The starting design is a 112-residue nanobody set against the CS1 type fimbrial major subunit of the Burkholderia cepacia complex. Every structure and binding effect here is computed, not measured.

Target sequence: MTTKRIMLAIGAVTMTMAGLAHADTTSQTINIRADVPSGSSYIQPLDGWNAHTNVKFNYDVFSKKLQAPQPIALQMQNDQGGGKGGVINASLAEPAVLSDGTSGDDIPVAVTISSKSVPTAVTLTTTPQPIYNDAAGAVNNGSLAMSADASKTPNLGTHYEGTVDLVFDFQPATSS

Starting nanobody: EVQLVESGGGLVQAGGSLRLSCVASGIISSTDALAWYRQPPGNERDWVATIQDGKTYYADSVKGRFTVSRDNAKNTLYLQMNSLEPEDTATYYCWDFDEGIWGQGTLVTVSS

The two are predicted to dock like this:
Amino acid sequence: MTTKRIMLAIGAVTMTMAGLAHADTTSQTINIRADVPSGSSYIQPLDGWNAHTNVKFNYDVFSKKLQAPQPIALQMQNDQGGGKGGVINASLAEPAVLSDGTSGDDIPVAVTISSKSVPTAVTLTTTPQPIYNDAAGAVNNGSLAMSADASKTPNLGTHYEGTVDLVFDFQPATSS
Amino acid sequence: EVQLVESGGGLVQAGGSLRLSCVASGIISSTDALAWYRQPPGNERDWVATIQDGKTYYADSVKGRFTVSRDNAKNTLYLQMNSLEPEDTATYYCWDFDEGIWGQGTLVTVSS
């Protein structure tokens, strides 16, 4: 079976410091597609979230931390046809960060995915990990969540932005 | 349309216990995978526990202290929280994998 690589990019824009006005400056196109020889294989936002939607981390002045948005509902499937399903592996093309553009001030962003068939939070790295494993190829709902590294304090008066570049790998079920 | 409603949150002293409920209202075609998440004040929403087809899964931070369960006749998901710590303070949300929806949340505050 042929495996296809699909990239998903999510832009993040952070407003920091009370009393300073910063406009959100980044949006990212997010497309989740797969081409497979048969069946239906895809991963996409469930609730009409589109390629131009900005994911915004808000600064909480009391905790002095970036607050992530609500998790994004996903829908996914790897239907290989003939009543057979498969696996979707996910990884980051590169580590996800929020950057202010200067001197290595990056704040790491953790990205997790869950699905009905892999119902725990899977923290993504650059190494592929299964986030869907359905032997019948059923549609799974899932969740994509992002969090900023709580050990990092954002620099005052700065603007952070970045992308999350997701890679999905659609494989057939293990041979019997 | 299905809605999820959490309840049972409140103020409790460290070492104490609470039981949260999540009741599904409306017509449910199939619900066999449900989860609890929590969002500490000023922090991110983190996965806590999942129950699917009688199997349970827990985040490392809550293993041995929290128990997820469900009553299918009542369309109710439970989270029994024991040995609570201040770090457990959060708004707790339920998530339905089959419907792809979140609940509105219930606040748990653990005082030291």

Numbering runs sequentially along each chain, not by an antibody scheme. The binder's CDR3 lays Phe97 across target Ser114, Ser115, Lys116, Pro119 and Gly142, while binder Asp32 and Asp98 form salt bridges with Lys116. CDR2 and framework Trp47 cover the target loop from Pro119 to Ala121, and framework Arg45 and Trp102 rest against target Pro71.

## Mutant 1: G100R

G100R leaves the nanobody a weaker predicted binder. Gly100, in CDR3, only grazes target Leu46, Ala73 and Asn141. With arginine there, the binder cannot be placed reliably, perhaps because a long, charged side chain lacks room.

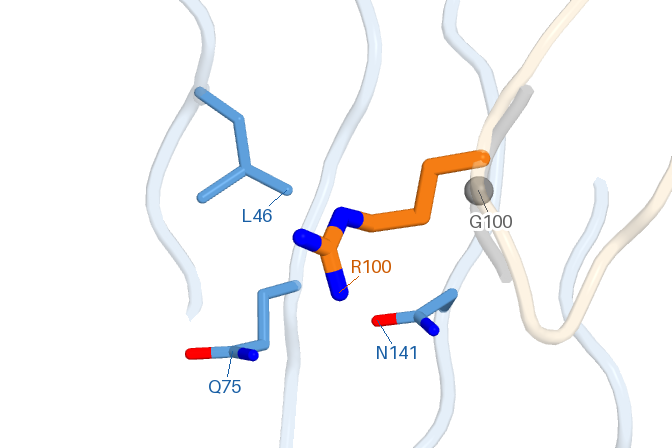
G100R near target Leu46, Gln75 and Asn141, with the old side chain gray, the new one orange and target residues blue. Throughout, dashed lines are the polar contacts of just the one model drawn; the text goes by what most predictions agree on, which may be fewer bonds.

## Mutant 2: Y57R/D98E

If you make Y57R/D98E, predicted binding goes down. Binder Tyr57 rests on target Pro119 and Thr120, and binder Asp98 pairs with Lys116. The mutant has no dependable pose. Losing the ring could be responsible, as could lengthening the acid.

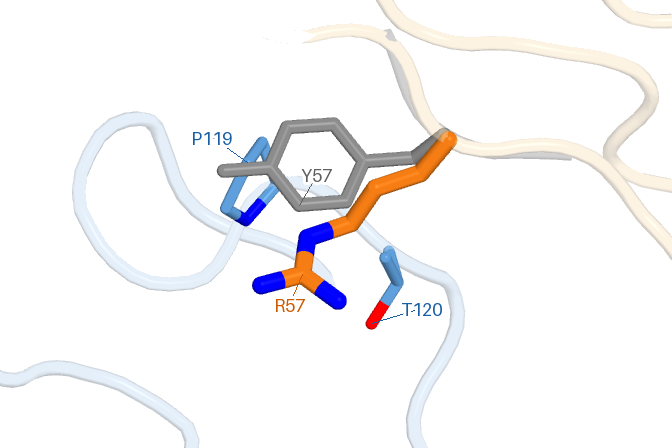
Y57R, laid onto the earlier pose, beside target Pro119 and Thr120.

## Mutant 3: Y57D/F97I

Here's my read on Y57D/F97I: probably a loss in predicted affinity. Both changes remove binder rings that lie against target Pro119, and the modelled complex becomes uncertain. Aromatic faces generally suit proline, but the effects of these changes cannot be separated.

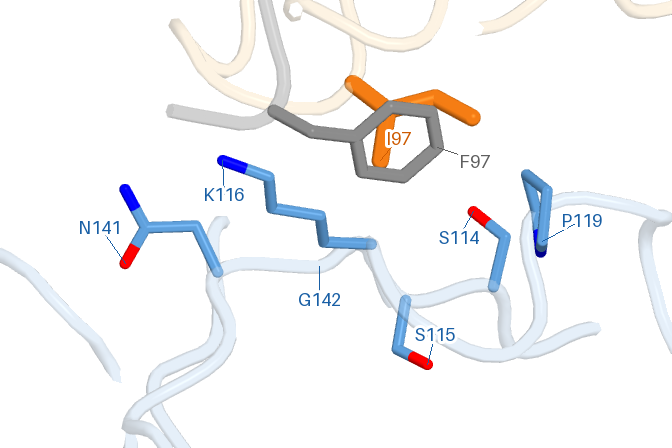
F97I among target Ser114, Ser115, Lys116, Pro119, Asn141 and Gly142.

## Mutant 4: D32N/E99R

Note on D32N/E99R: computed binding goes down. In CDR1, asparagine removes the charge that pairs Asp32 with target Lys116. In CDR3, arginine reverses the charge of a residue that skims target Leu46 and Asn141. No clear pose emerges, and either change could be the cause.

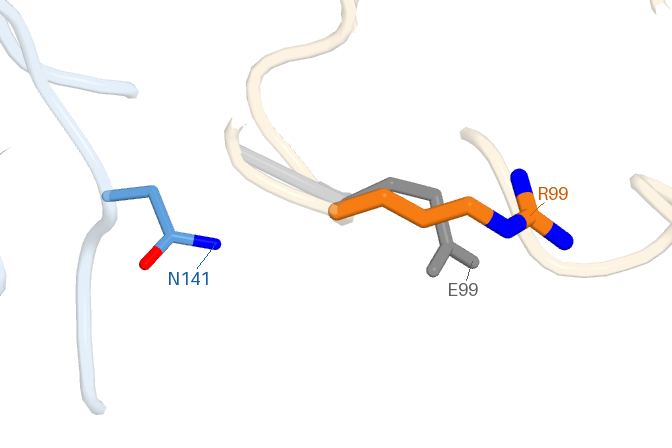
E99R beside target Asn141.

## Mutant 5: W95Q

In this binder, W95Q reduces predicted binding. Trp95, at the base of CDR3, lies against target Ala73 and Gly142. With the smaller, polar glutamine, the binder's position is unresolved, suggesting that the ring covers this patch or supports the loop. The starting design remains the running best.

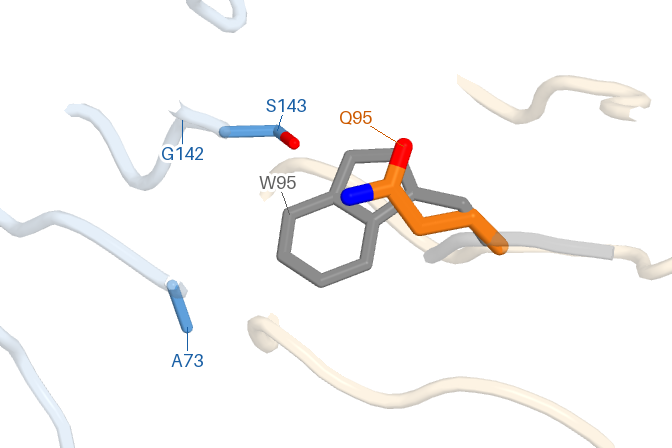
W95Q, laid onto the earlier pose, near target Ala73, Gly142 and Ser143.

## Mutant 6: Y57W/E99R

Y57W/E99R leaves the nanobody a stronger predicted binder. Binder Trp57 covers target Pro119 and Thr120 as tyrosine did, and Arg99, like glutamate, only brushes target Leu46 and Asn141. The broader ring may fit better, though neither change is tested alone. The gain comes despite losing binder Asp32's salt bridge and Gln52's hydrogen bond to target Lys116. Both changes enter the running best.

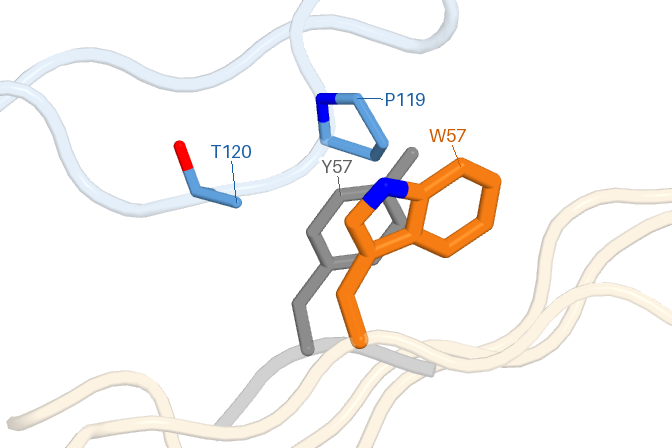
Y57W against target Pro119 and Thr120.

## Mutant 7: T31D

If you make T31D, binding is expected to go down. An acid near target Lys116 might seem attractive, but this CDR1 position makes only glancing contact before and after, and no salt bridge forms. The contacts do not explain the loss.

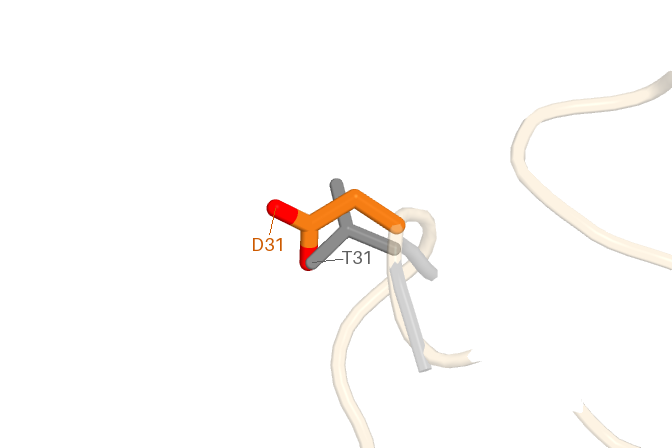
T31D, with no target residue close enough to be drawn.

## Mutant 8: Q52W/F97I

My read on Q52W/F97I is a large loss in predicted affinity. Tryptophan adds bulk where CDR2 just reaches target Lys116, while isoleucine replaces the binder's flat Phe97 ring with a branched chain. No convincing pose results. F97I has now appeared in two weaker mutants, though never alone.

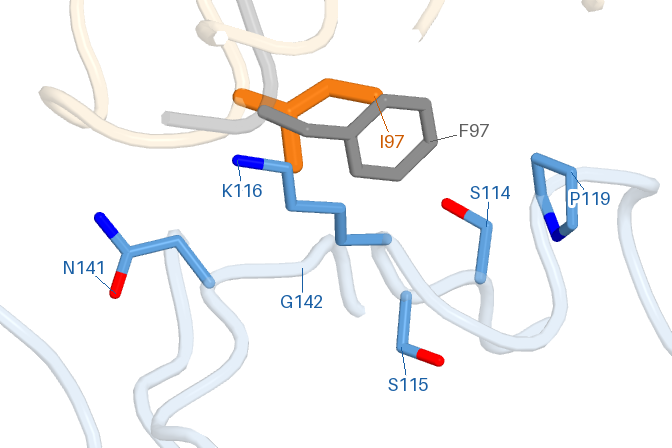
F97I beside target Ser114 to Lys116, Pro119, Asn141 and Gly142.

## Mutant 9: F97M

Note on F97M: predicted binding goes down sharply. This isolates binder position 97. Methionine is hydrophobic and close to phenylalanine in size, yet the complex no longer settles into a trustworthy arrangement. The target surface between Ser114, Pro119 and Gly142 seems to need a particular shape.

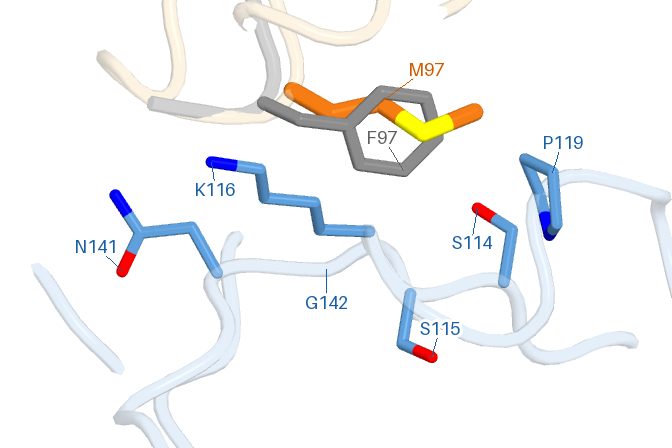
F97M among target Ser114 to Lys116, Pro119, Asn141 and Gly142.

## Mutant 10: T50Y/Q52R

In this binder, T50Y/Q52R greatly reduces computed binding. Thr50, in CDR2, sits against target Pro119 and hydrogen-bonds to its backbone. Tyrosine may crowd that spot, and binder Arg52 may repel target Lys116, but the pose is too uncertain to tell.

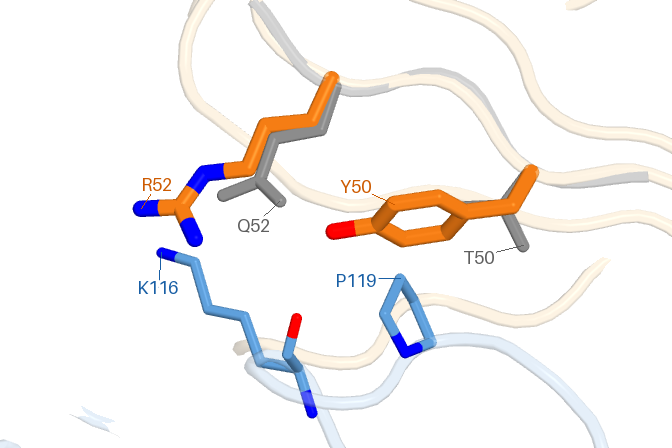
T50Y and Q52R, laid onto the earlier pose, near target Lys116 and Pro119.

## Mutant 11: S30D/T50A

S30D/T50A leaves the nanobody a stronger predicted binder. Position 30, in CDR1, makes no lasting target contact as either residue. Binder Ala50 gives up threonine's hydrogen bond but still touches target Pro119, and binder Thr31 gains a backbone hydrogen bond to Lys116. A smaller residue may let the binder settle closer, although the credit cannot be divided. Both changes join the running best.

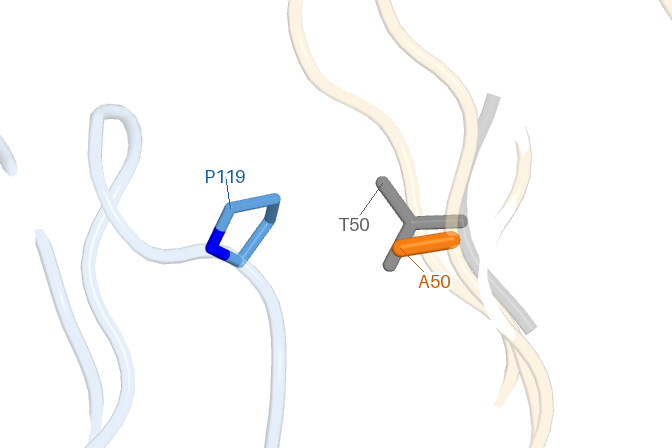
T50A against target Pro119.

## Mutant 12: D98Y/G100D

If you make D98Y/G100D, predicted binding drops steeply. Tyrosine cannot reproduce binder Asp98's salt bridge with target Lys116, and aspartate puts a charge where Gly100 approaches target Leu46 and Asn141. Either could explain why no credible pose is found.

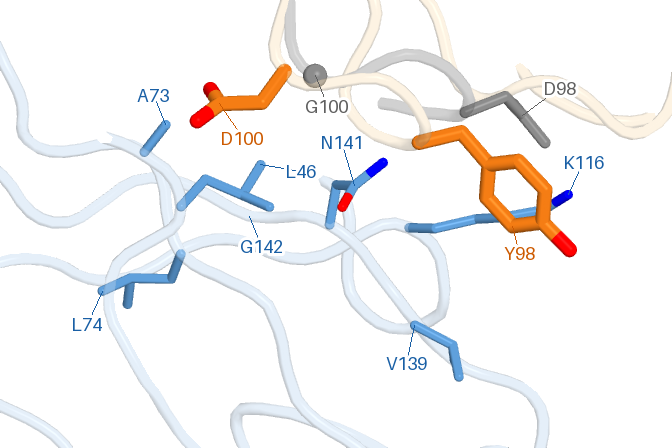
D98Y and G100D, laid onto the earlier pose, with target residues including Leu46, Lys116 and Asn141.

## Mutant 13: R99K

Here's my read on R99K: probably a loss in modelled affinity. The charge is preserved, and both side chains merely graze target Asn141. Binder Thr31, however, loses its hydrogen bond to target Lys116, so the effect may be indirect, through how the loops sit.

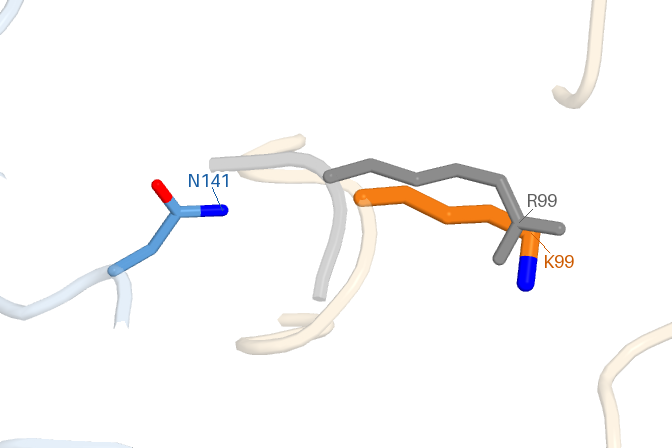
R99K beside target Asn141.

## Mutant 14: G100A

Note on G100A: predicted binding goes up substantially. Where glycine only skirts target Leu46 and Asn141, alanine packs against Asn141, although binder Trp95 loses contact with target Gly142. The methyl group plausibly fills a gap too small for arginine, and it may also stiffen CDR3. This mutant becomes the running best.

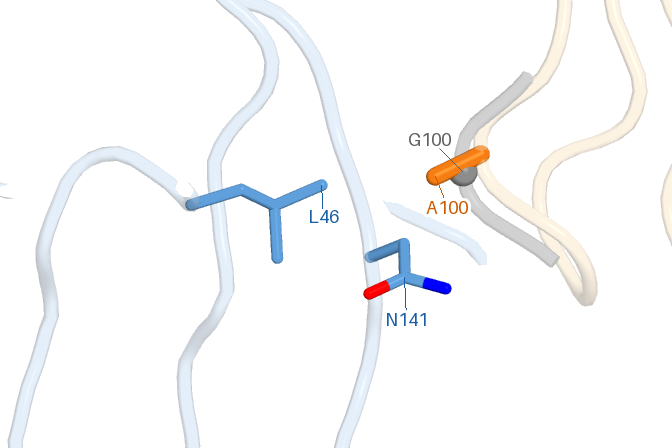
G100A beside target Leu46 and Asn141.

## Mutant 15: F97W

In this binder, F97W sharply reduces predicted binding. Tryptophan keeps position 97 aromatic, yet the binder has no well-defined placement. The larger ring probably cannot fit where phenylalanine nestles between target Lys116, Pro119 and Gly142.

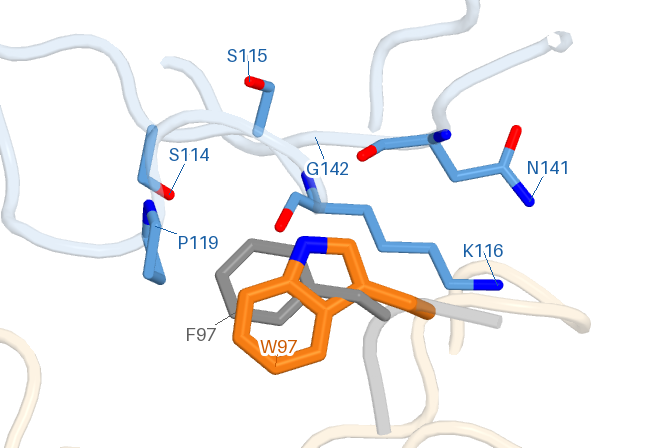
F97W among target Ser114 to Lys116, Pro119, Asn141 and Gly142.

## Mutant 16: T31Y/A100I

T31Y/A100I leaves the nanobody a much weaker predicted binder. Binder Ile100 reaches target Leu46 as well as Asn141, and framework Glu44 gains a hydrogen bond to the backbone of target Ala148. Binder Tyr31, though, loses threonine's backbone hydrogen bond to target Lys116. That loss, or strain from the bulkier isoleucine, may outweigh the added contacts.

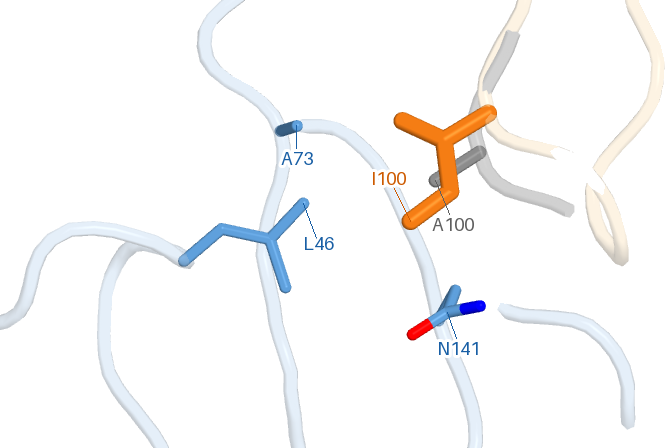
A100I near target Leu46, Ala73 and Asn141.

## Mutant 17: W57A/F97L

If you make W57A/F97L, computed binding falls a long way. Alanine strips away the binder ring covering target Pro119 and Thr120, and leucine lacks the flat face that Phe97 presents to Pro119 and its neighbours. The pose becomes unreliable, possibly through both changes.

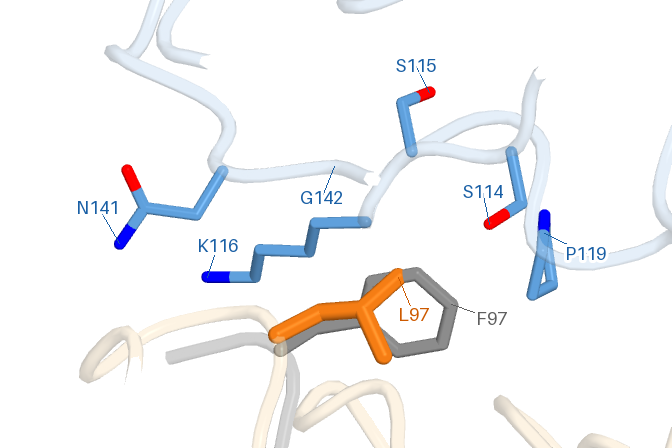
F97L among target Ser114 to Lys116, Pro119, Asn141 and Gly142.

## Mutant 18: A50M/F97T

My read on A50M/F97T is a large loss in predicted affinity. Methionine adds bulk where binder Ala50 meets target Pro119, and the small, polar threonine probably leaves much of Phe97's site uncovered. The binder finds no settled position, and neither change can be singled out.

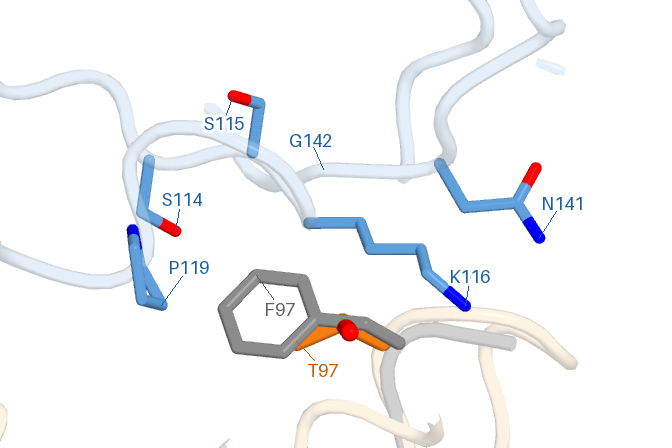
F97T, laid onto the earlier pose, near target Ser114 to Lys116, Pro119, Asn141 and Gly142.

## The resulting design

The overall best is mutant 14, carrying S30D/T50A/Y57W/E99R/G100A. It is predicted to bind far better than the start, with a confidently modelled interface.

Final nanobody: EVQLVESGGGLVQAGGSLRLSCVASGIISDTDALAWYRQPPGNERDWVAAIQDGKTWYADSVKGRFTVSRDNAKNTLYLQMNSLEPEDTATYYCWDFDRAIWGQGTLVTVSS

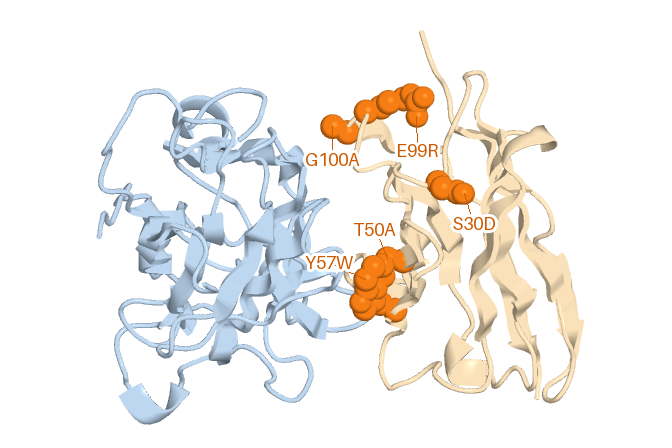
The whole final complex, with the target pale blue, the binder pale orange and side chains that differ from the start as orange spheres.

The predictions favor a binder that surrounds target Lys116 and Pro119 and fits closely against Asn141. Phenylalanine at binder position 97 touches all of these, and every mutant replacing it fares worse, including those with methionine or tryptophan alone. Beside it, Asp98 supplies an acid for Lys116, and the backbones of both residues hydrogen-bond to Asn141.

At binder position 100, the predictions favor alanine, whose gain is the only one traced to a single change. Around target Pro119, they favor an aromatic ring at binder position 57 and a small residue at 50, though this evidence comes from paired changes. They also prefer binder Thr31 to aspartate, Trp95 to glutamine and Arg99 to lysine.

The binder's framework, left unchanged, completes the interface. Tyr37 hydrogen-bonds to target Ser114 and Ser143, Trp47 covers Pro119 to Ala121, Gly42 and Glu44 meet Gln67 and Ala68, and Arg45 and Trp102 rest on Pro71.

The predictions argue against replacing binder Phe97, and more tentatively against removing Asp98's charge or putting bulky or charged side chains at position 100 and bulky ones at 50. On this target they favor a close fit over simply adding contacts.